Designing a minibinder against a Sphingomonas PqqD family protein

A tyrosine sits among leucines and valines on the strands of this target, a PqqD family protein from an unclassified Sphingomonas. The site extends from those strands to a neighbouring helical patch, and the binder is a 91-residue miniprotein.

Target sequence: MTLTRAEGWLVASVSDEILMLNIERGEYVGLNETGAVIWELLETPQTIEQLVASLLTRFEVDAVQATAEVNAFIEQAMQKGMVQQR

Starting binder: PPSAIFDFSDEELSEERMIALIILLAEIILKAQNSKGKLSEKDLRTLMNLVEKLYEKLIKNEKSFDKKTFKIFAKILKELIEQVKKMMKKQ

Computed backbone of the complex, before any changes:
Amino acid sequence: MTLTRAEGWLVASVSDEILMLNIERGEYVGLNETGAVIWELLETPQTIEQLVASLLTRFEVDAVQATAEVNAFIEQAMQKGMVQQR
Amino acid sequence: PPSAIFDFSDEELSEERMIALIILLAEIILKAQNSKGKLSEKDLRTLMNLVEKLYEKLIKNEKSFDKKTFKIFAKILKELIEQVKKMMKKQ
Repeated sequence: MTLTRAEGWLVASVSDEILMLNIERGEYVGLNETGAVIWELLETPQTIEQLVASLLTRFEVDAVQATAEVNAFIEQAMQKGMVQQR
Repeated sequence: PPSAIFDFSDEELSEERMIALIILLAEIILKAQNSKGKLSEKDLRTLMNLVEKLYEKLIKNEKSFDKKTFKIFAKILKELIEQVKKMMKKQ
């Protein structure tokens, strides 16, 4: 099960954050440092397991924390139409 | 722990964040003006709502900016509102 970026979002980087805008959905969203990293990784199709592995190499977090953060990000991102499942 | 994805309605509006949001809004407006990104009437109303929401957020956070910076941002957002109004009248 792979995850991809949905279309329709304009993106701007601010420090370690990402700010995003989608006109069709009428929404602004922000991504903190962790969310910005996950979004960058999704430039290519990813599985949840691949995202977790990448967080473990990028941050000093354990697998339980990384898994929780990835799952929470993906759930919210799918609800906001930022990420889609293939 | 705070959410990795946040809504700006509850977040503090910094100068950097304001500049970034203005750039994103201006990019949409410029694309629509060049016909390649022409917006539907529905999308124009949505764009107007987004610009107005950002203006309201700026006003609510007036004390977070010095007086000069606040006036510059307010002027820019008012100009963006006028540009969207012009686009709505042409369509």

Every structure and outcome here is computed, and none is measured. Each variant is compared with the parent, the best design up to that point.

1. What happens with A20→G and L50→E? Binder A20, in helix 1, touches target L19; binder L50, in helix 2, lies against target L21, I23, G26, E27 and Y28. Prediction: affinity falls sharply, and no reliable complex emerges. A charge on this largely nonpolar surface could be costly, but glycine could also weaken the helix.

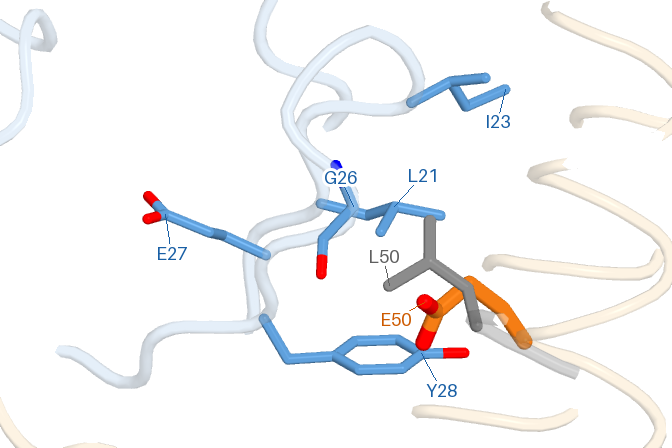
L50→E beside target L21, I23 and Y28, with the old side chain gray, the new one orange and target residues blue. Dashes in these pictures mark polar contacts in a single prediction; the text follows the consensus of the predictions, so the two can differ.

2. What does A4→I do? Binder A4, in the N-terminal loop, makes a backbone hydrogen bond with target N32. Prediction: the edit is expected to help, and this variant becomes the parent. I4 keeps the bond and reaches target T34, G35, E69 and F73, probably covering helical surface that alanine leaves open. Binder S3 trades its hydrogen bond to target Q76 for one to N32.

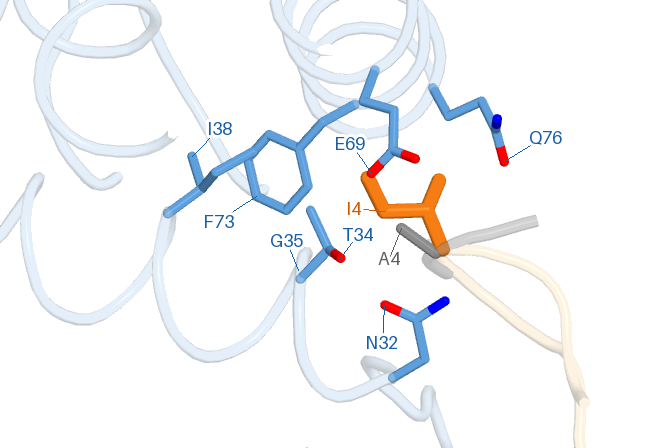
A4→I among target N32, T34, G35, E69 and F73.

3. How do F6→Q and K31→V fare? Binder F6 pairs its backbone with target G30 and rests on G30 and L31, while binder K31 grazes target L10. Prediction: affinity decreases greatly, with no dependable binding pose. Losing the ring over the strand is a plausible cause, though the edits are not tested apart.

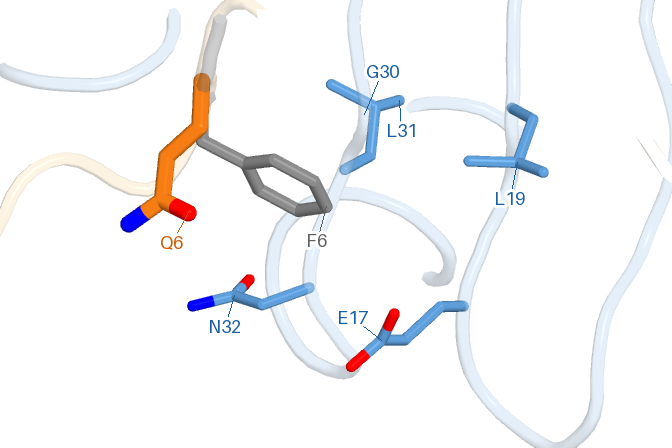
F6→Q near target G30, L31 and N32.

4. What about E16→Q with L24→M? In helix 1, binder E16 touches target V14, and binder L24 covers target L10, V11, A12 and L21. Prediction: affinity holds about level, so the parent stays. Q16 only brushes V14, while M24 keeps the leucine's contacts and also meets target M20. Methionine seems an adequate nonpolar substitute here.

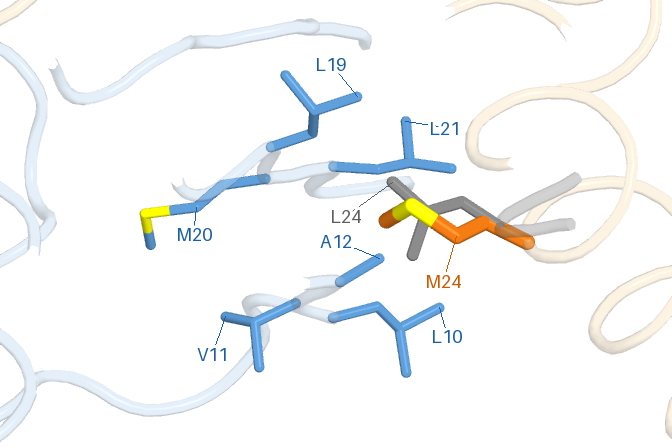
L24→M against target L10, V11, A12, M20 and L21.

5. Do P2→T and K31→R matter? Binder P2 hydrogen-bonds through its backbone to target N32, and binder K31 lies at the fringe of target L10. Prediction: affinity hardly moves, and neither edit is kept. T2 makes only slight contact with N32, and R31 with L10, suggesting that both side chains are peripheral.

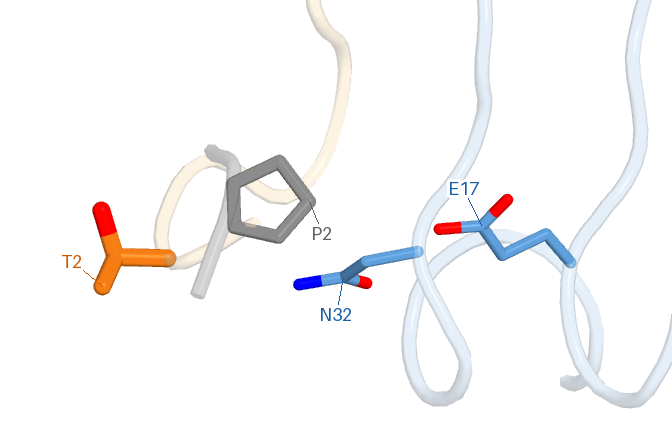
P2→T near target E17 and N32.

6. What follows from F8→R? The ring of binder F8, in the loop, lies across target L19, Y28, V29 and G30. Prediction: affinity falls steeply, and the binder finds no convincing placement. As the only edit, arginine accounts for the loss. Its long, charged side chain probably suits this nonpolar face poorly.

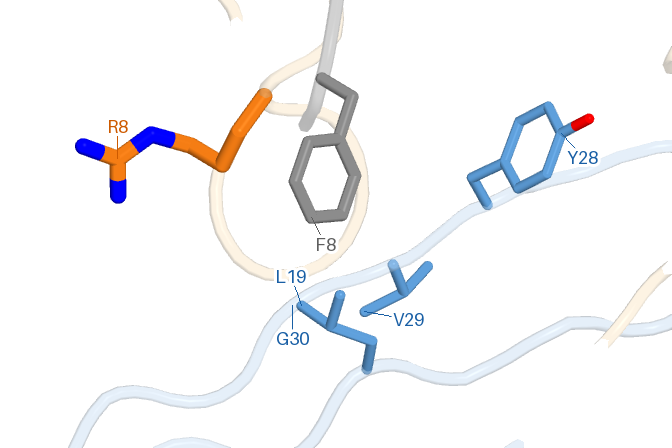
F8→R laid onto the parent's pose, by target L19, Y28, V29 and G30.

7. Where do I4→T and D7→E lead? Binder I4 contacts target N32, T34, G35, E69 and F73, while binder D7 skims target Y28. Prediction: the pair is expected to hurt and is dropped. T4 keeps the backbone bond but loses G35 and E69, and E7 forms a salt bridge with target K80. Thinner nonpolar coverage at position 4 may outweigh the new charge pair.

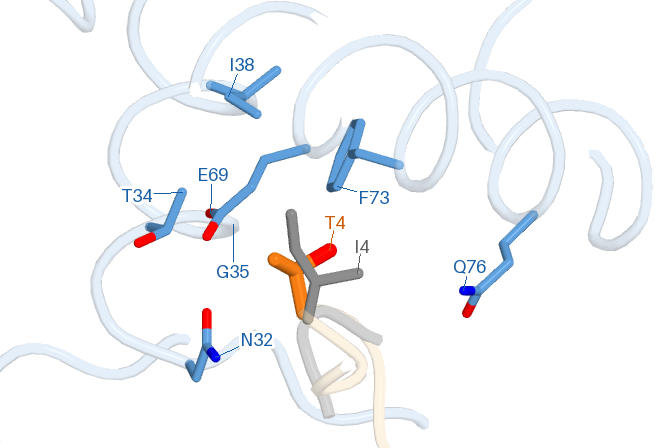
I4→T among target N32, T34, G35, E69 and F73.

8. What is the effect of D43→A? Binder D43, in helix 2, sits at the edge of target I23 and E24. Prediction: affinity is essentially unchanged, and the parent stands. A43 settles closer to both, and an acid beside E24 is gone. Contacts come and go elsewhere, however, with no evident net benefit.

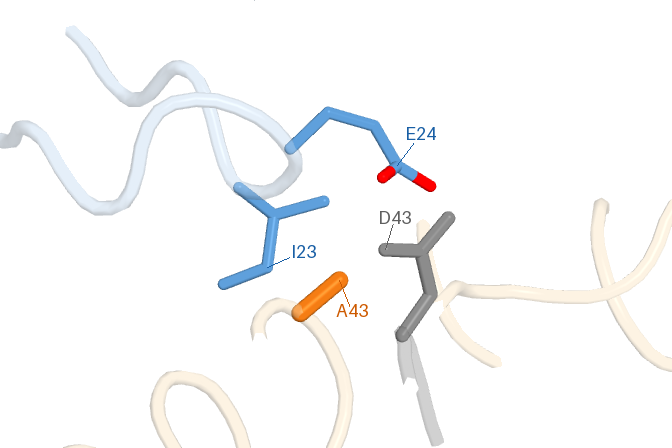
D43→A beside target I23 and E24.

9. How does the interface take L25→W and L47→F? Binder L25 touches target Y28, and binder L47 touches target I23. Prediction: affinity stays much the same, so both leucines remain. W25 meets target L21 and hydrogen-bonds to Y28, and F47 still touches I23. Binder I28 loses target L21, so the larger rings may simply redistribute the packing.

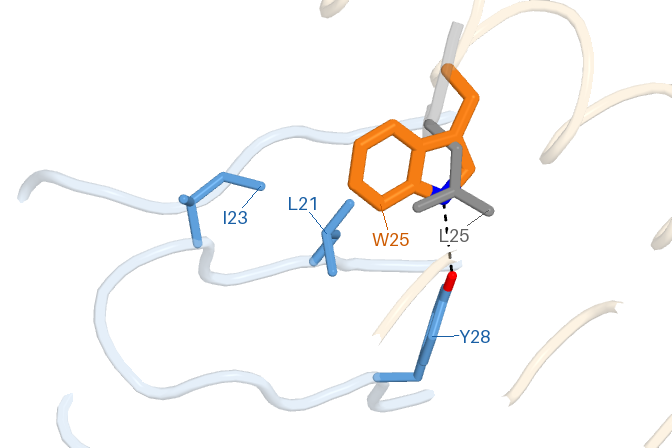
L25→W near target L21, I23 and Y28.

10. What comes of F6→I and R17→M? Binder F6 covers target G30 and L31; binder R17, in helix 1, touches target L19 and forms a salt bridge with target E17. Prediction: a large decrease in affinity, with no trustworthy pose. Isoleucine lacks the flat ring and methionine lacks the charge, and either loss could be responsible.

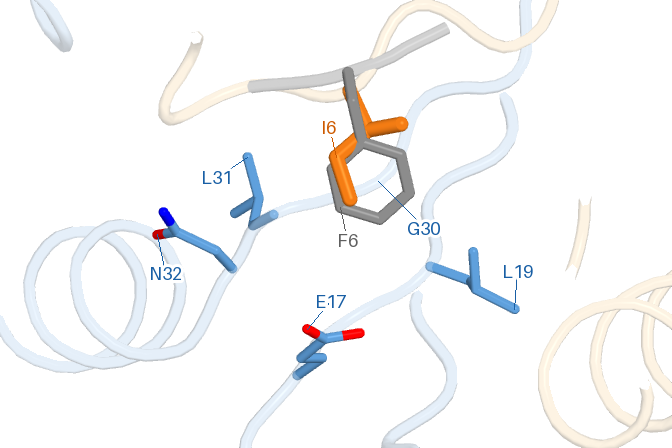
F6→I near target L19, G30, L31 and N32.

11. And I4→K? Binder I4 reaches from target N32 to T34, G35, E69 and F73. Prediction: affinity decreases, and isoleucine stays. K4 still bonds to N32 but leaves the helical patch, making no salt bridge with E69. Together with the threonine variant, this suggests that the patch prefers nonpolar bulk.

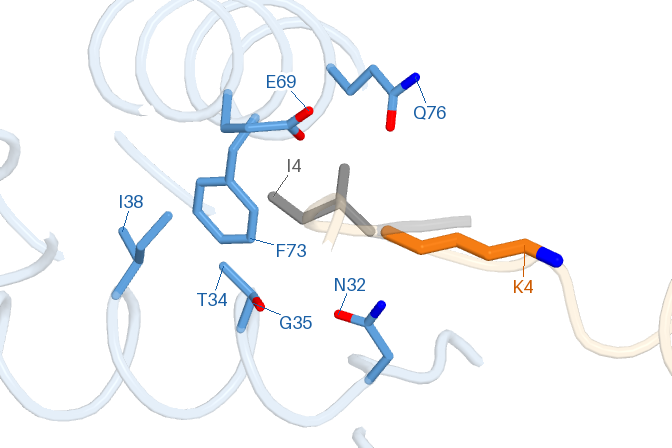
I4→K among target N32, T34, E69 and F73.

12. What do A20→Y and L50→N bring? Binder A20 touches target L19, while binder L50 rests on target G26 and Y28 and bonds to Y28 through its backbone. Prediction: these edits are expected to hurt badly, and the modelled complex is unreliable. Tyrosine may crowd L19, or asparagine may be too polar for the leucine's place.

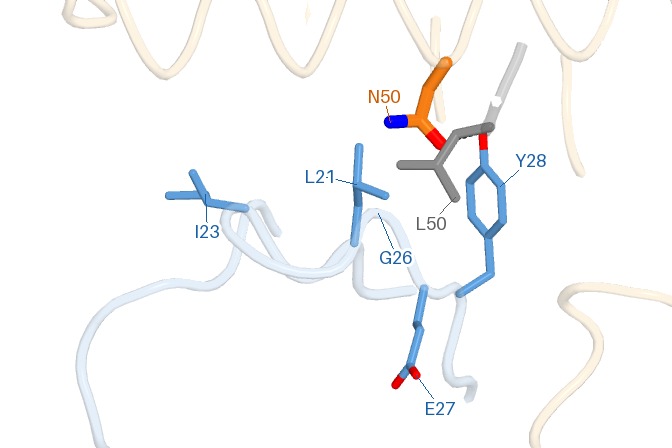
L50→N beside target L21, I23, G26 and Y28.

13. What happens with P2→N and E11→I? Binder P2 has a backbone hydrogen bond to target N32, and binder E11, further along the loop, has no lasting target contact. Prediction: affinity rises sharply, giving a new parent. N2 keeps the bond, I11 lightly touches target L19 and Y28, and binder D7 gains a salt bridge with target K80. Replacing an acid near nonpolar surface may help, but these modest contacts do not explain so large a gain, and neither edit is isolated.

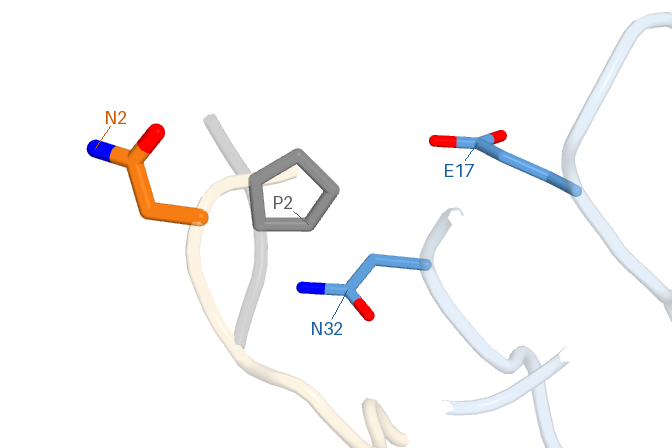
P2→N near target E17 and N32.

14. How do S3→P and R17→K compare with the parent? Binder S3 bonds through its backbone to target N32, and binder R17 touches target L19 and pairs with target E17. Prediction: affinity increases, and both edits are carried forward. P3 nestles against target T34, I38, E69 and F73, while binder I4 gives up F73 and binder P1 reaches target F59. K17 keeps the salt bridge and adds target V14. Proline may both cover the helical patch and stiffen the loop, though lysine may share the credit.

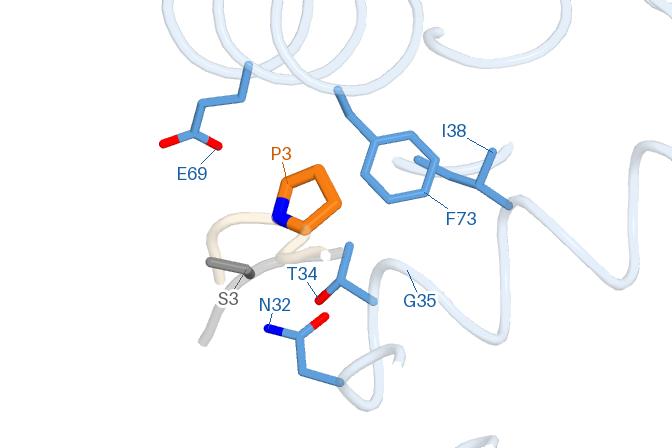
S3→P by target T34, I38, E69 and F73, with the old binder laid onto the new pose.

15. What do F6→K and F8→Q do together? Binder F6 now lies over target G30, L31 and N32, and binder F8 against target Y28. Prediction: affinity falls, so the phenylalanines stay. K6 retains only the backbone bond to G30, while Q8 touches Y28 and hydrogen-bonds to its backbone. The pose survives without either ring, but the polar bonds apparently do not repay the lost packing.

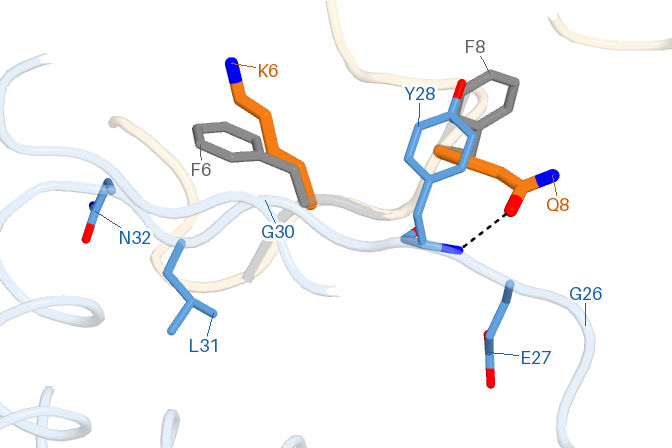
F6→K and F8→Q along target Y28, G30, L31 and N32.

16. Do T46→G and V51→F change anything? In helix 2, binder T46 touches target I23, and binder V51 grazes target Y28. Prediction: no appreciable change in affinity, and the parent is retained. G46 only skims target I23 and G26, and F51 remains marginal to Y28. A new salt bridge between binder K42 and target E24 may offset the lost contact.

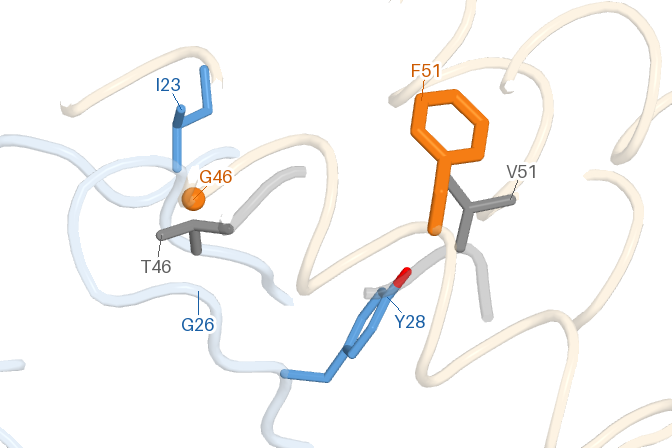
T46→G and V51→F near target I23, G26 and Y28.

17. What results from I5→V and E16→D? Binder I5 sits among target L31, F73, Q76, A77, K80 and M82, while binder E16 brushes target V14 and S15. Prediction: the edits are expected to hurt and are not kept. V5 loses A77, K80 and M82, although its backbone bonds to Q76, and D16 stays peripheral. Valine probably underfills the pocket, though aspartate could also weaken helix 1.

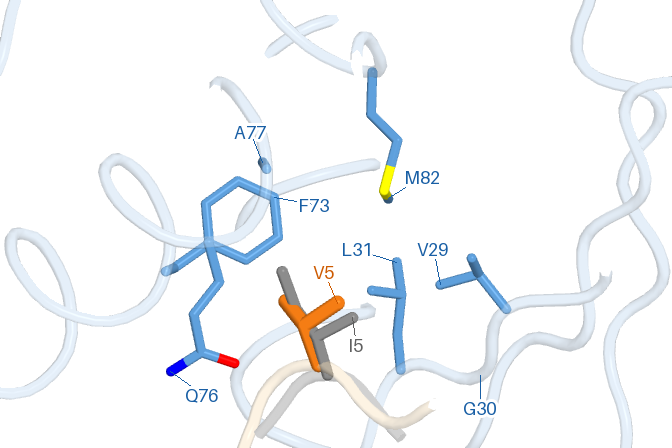
I5→V among target L31, F73, Q76, A77 and M82.

18. What about D7→S with L50→F? Binder D7 forms a salt bridge with target K80; binder L50 covers target L21, I23, G26, E27 and Y28, with a backbone bond to Y28. Prediction: affinity falls a long way, and the parent stays. S7 loses the salt bridge. F50 touches the same residues but loses the backbone bond, and contacts at the binder's N-terminus rearrange. The missing charge pair, an awkward fit of the ring, or both could be the cause.

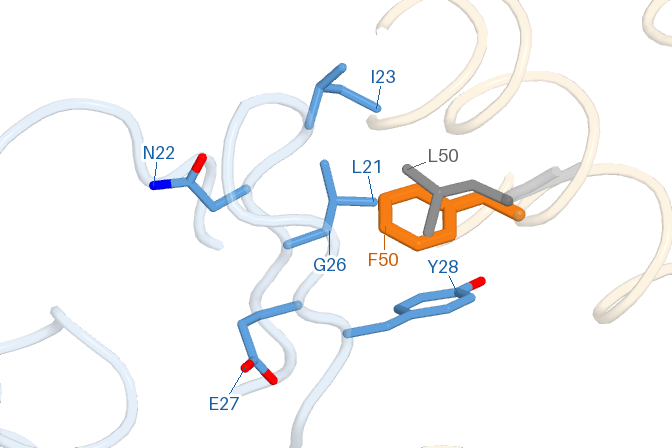
L50→F against target L21, I23, G26, E27 and Y28.

The best design overall is variant 14, which carries P2→N, S3→P, A4→I, E11→I and R17→K. Its interface is modelled with confidence, and its predicted affinity is far above that of the start.

Final binder: PNPIIFDFSDIELSEEKMIALIILLAEIILKAQNSKGKLSEKDLRTLMNLVEKLYEKLIKNEKSFDKKTFKIFAKILKELIEQVKKMMKKQ

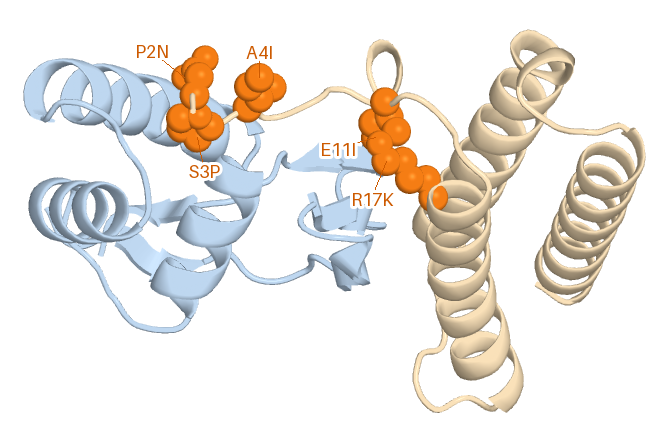
The final complex, with the target pale blue, the binder pale orange and side chains that differ from the start as orange spheres.

What does this target want from a binder? The predictions favor an extended loop whose backbone pairs with target G30 and N32 and whose nonpolar side chains cover the surface on either side. Binder I5 fills the pocket around target L31, F73 and M82. The patch around target T34 and F73 takes a compact nonpolar group, supplied first by binder I4 and later by P3. Phenylalanine is favored at binder positions 6 and 8, with I11 nearby against target L19 and G30.

On the helices, the predictions favor a nonpolar face over target L10, L19, L21, I23 and Y28, with leucine or methionine at binder position 24, alanine at 20 and leucine at 50. The favored charges are binder D7 opposite target K80 and a basic residue at binder position 17 opposite target E17. Most of these preferences rest on paired edits and remain tentative.

The clearest things to avoid are arginine at binder position 8 and lysine at 4, each of which lowers predicted affinity on its own. Every variant that replaces binder F6 or L50, or shortens I5, also fares worse, while extra bulk at binder positions 25, 47 and 51 brings no predicted gain in the combinations tried.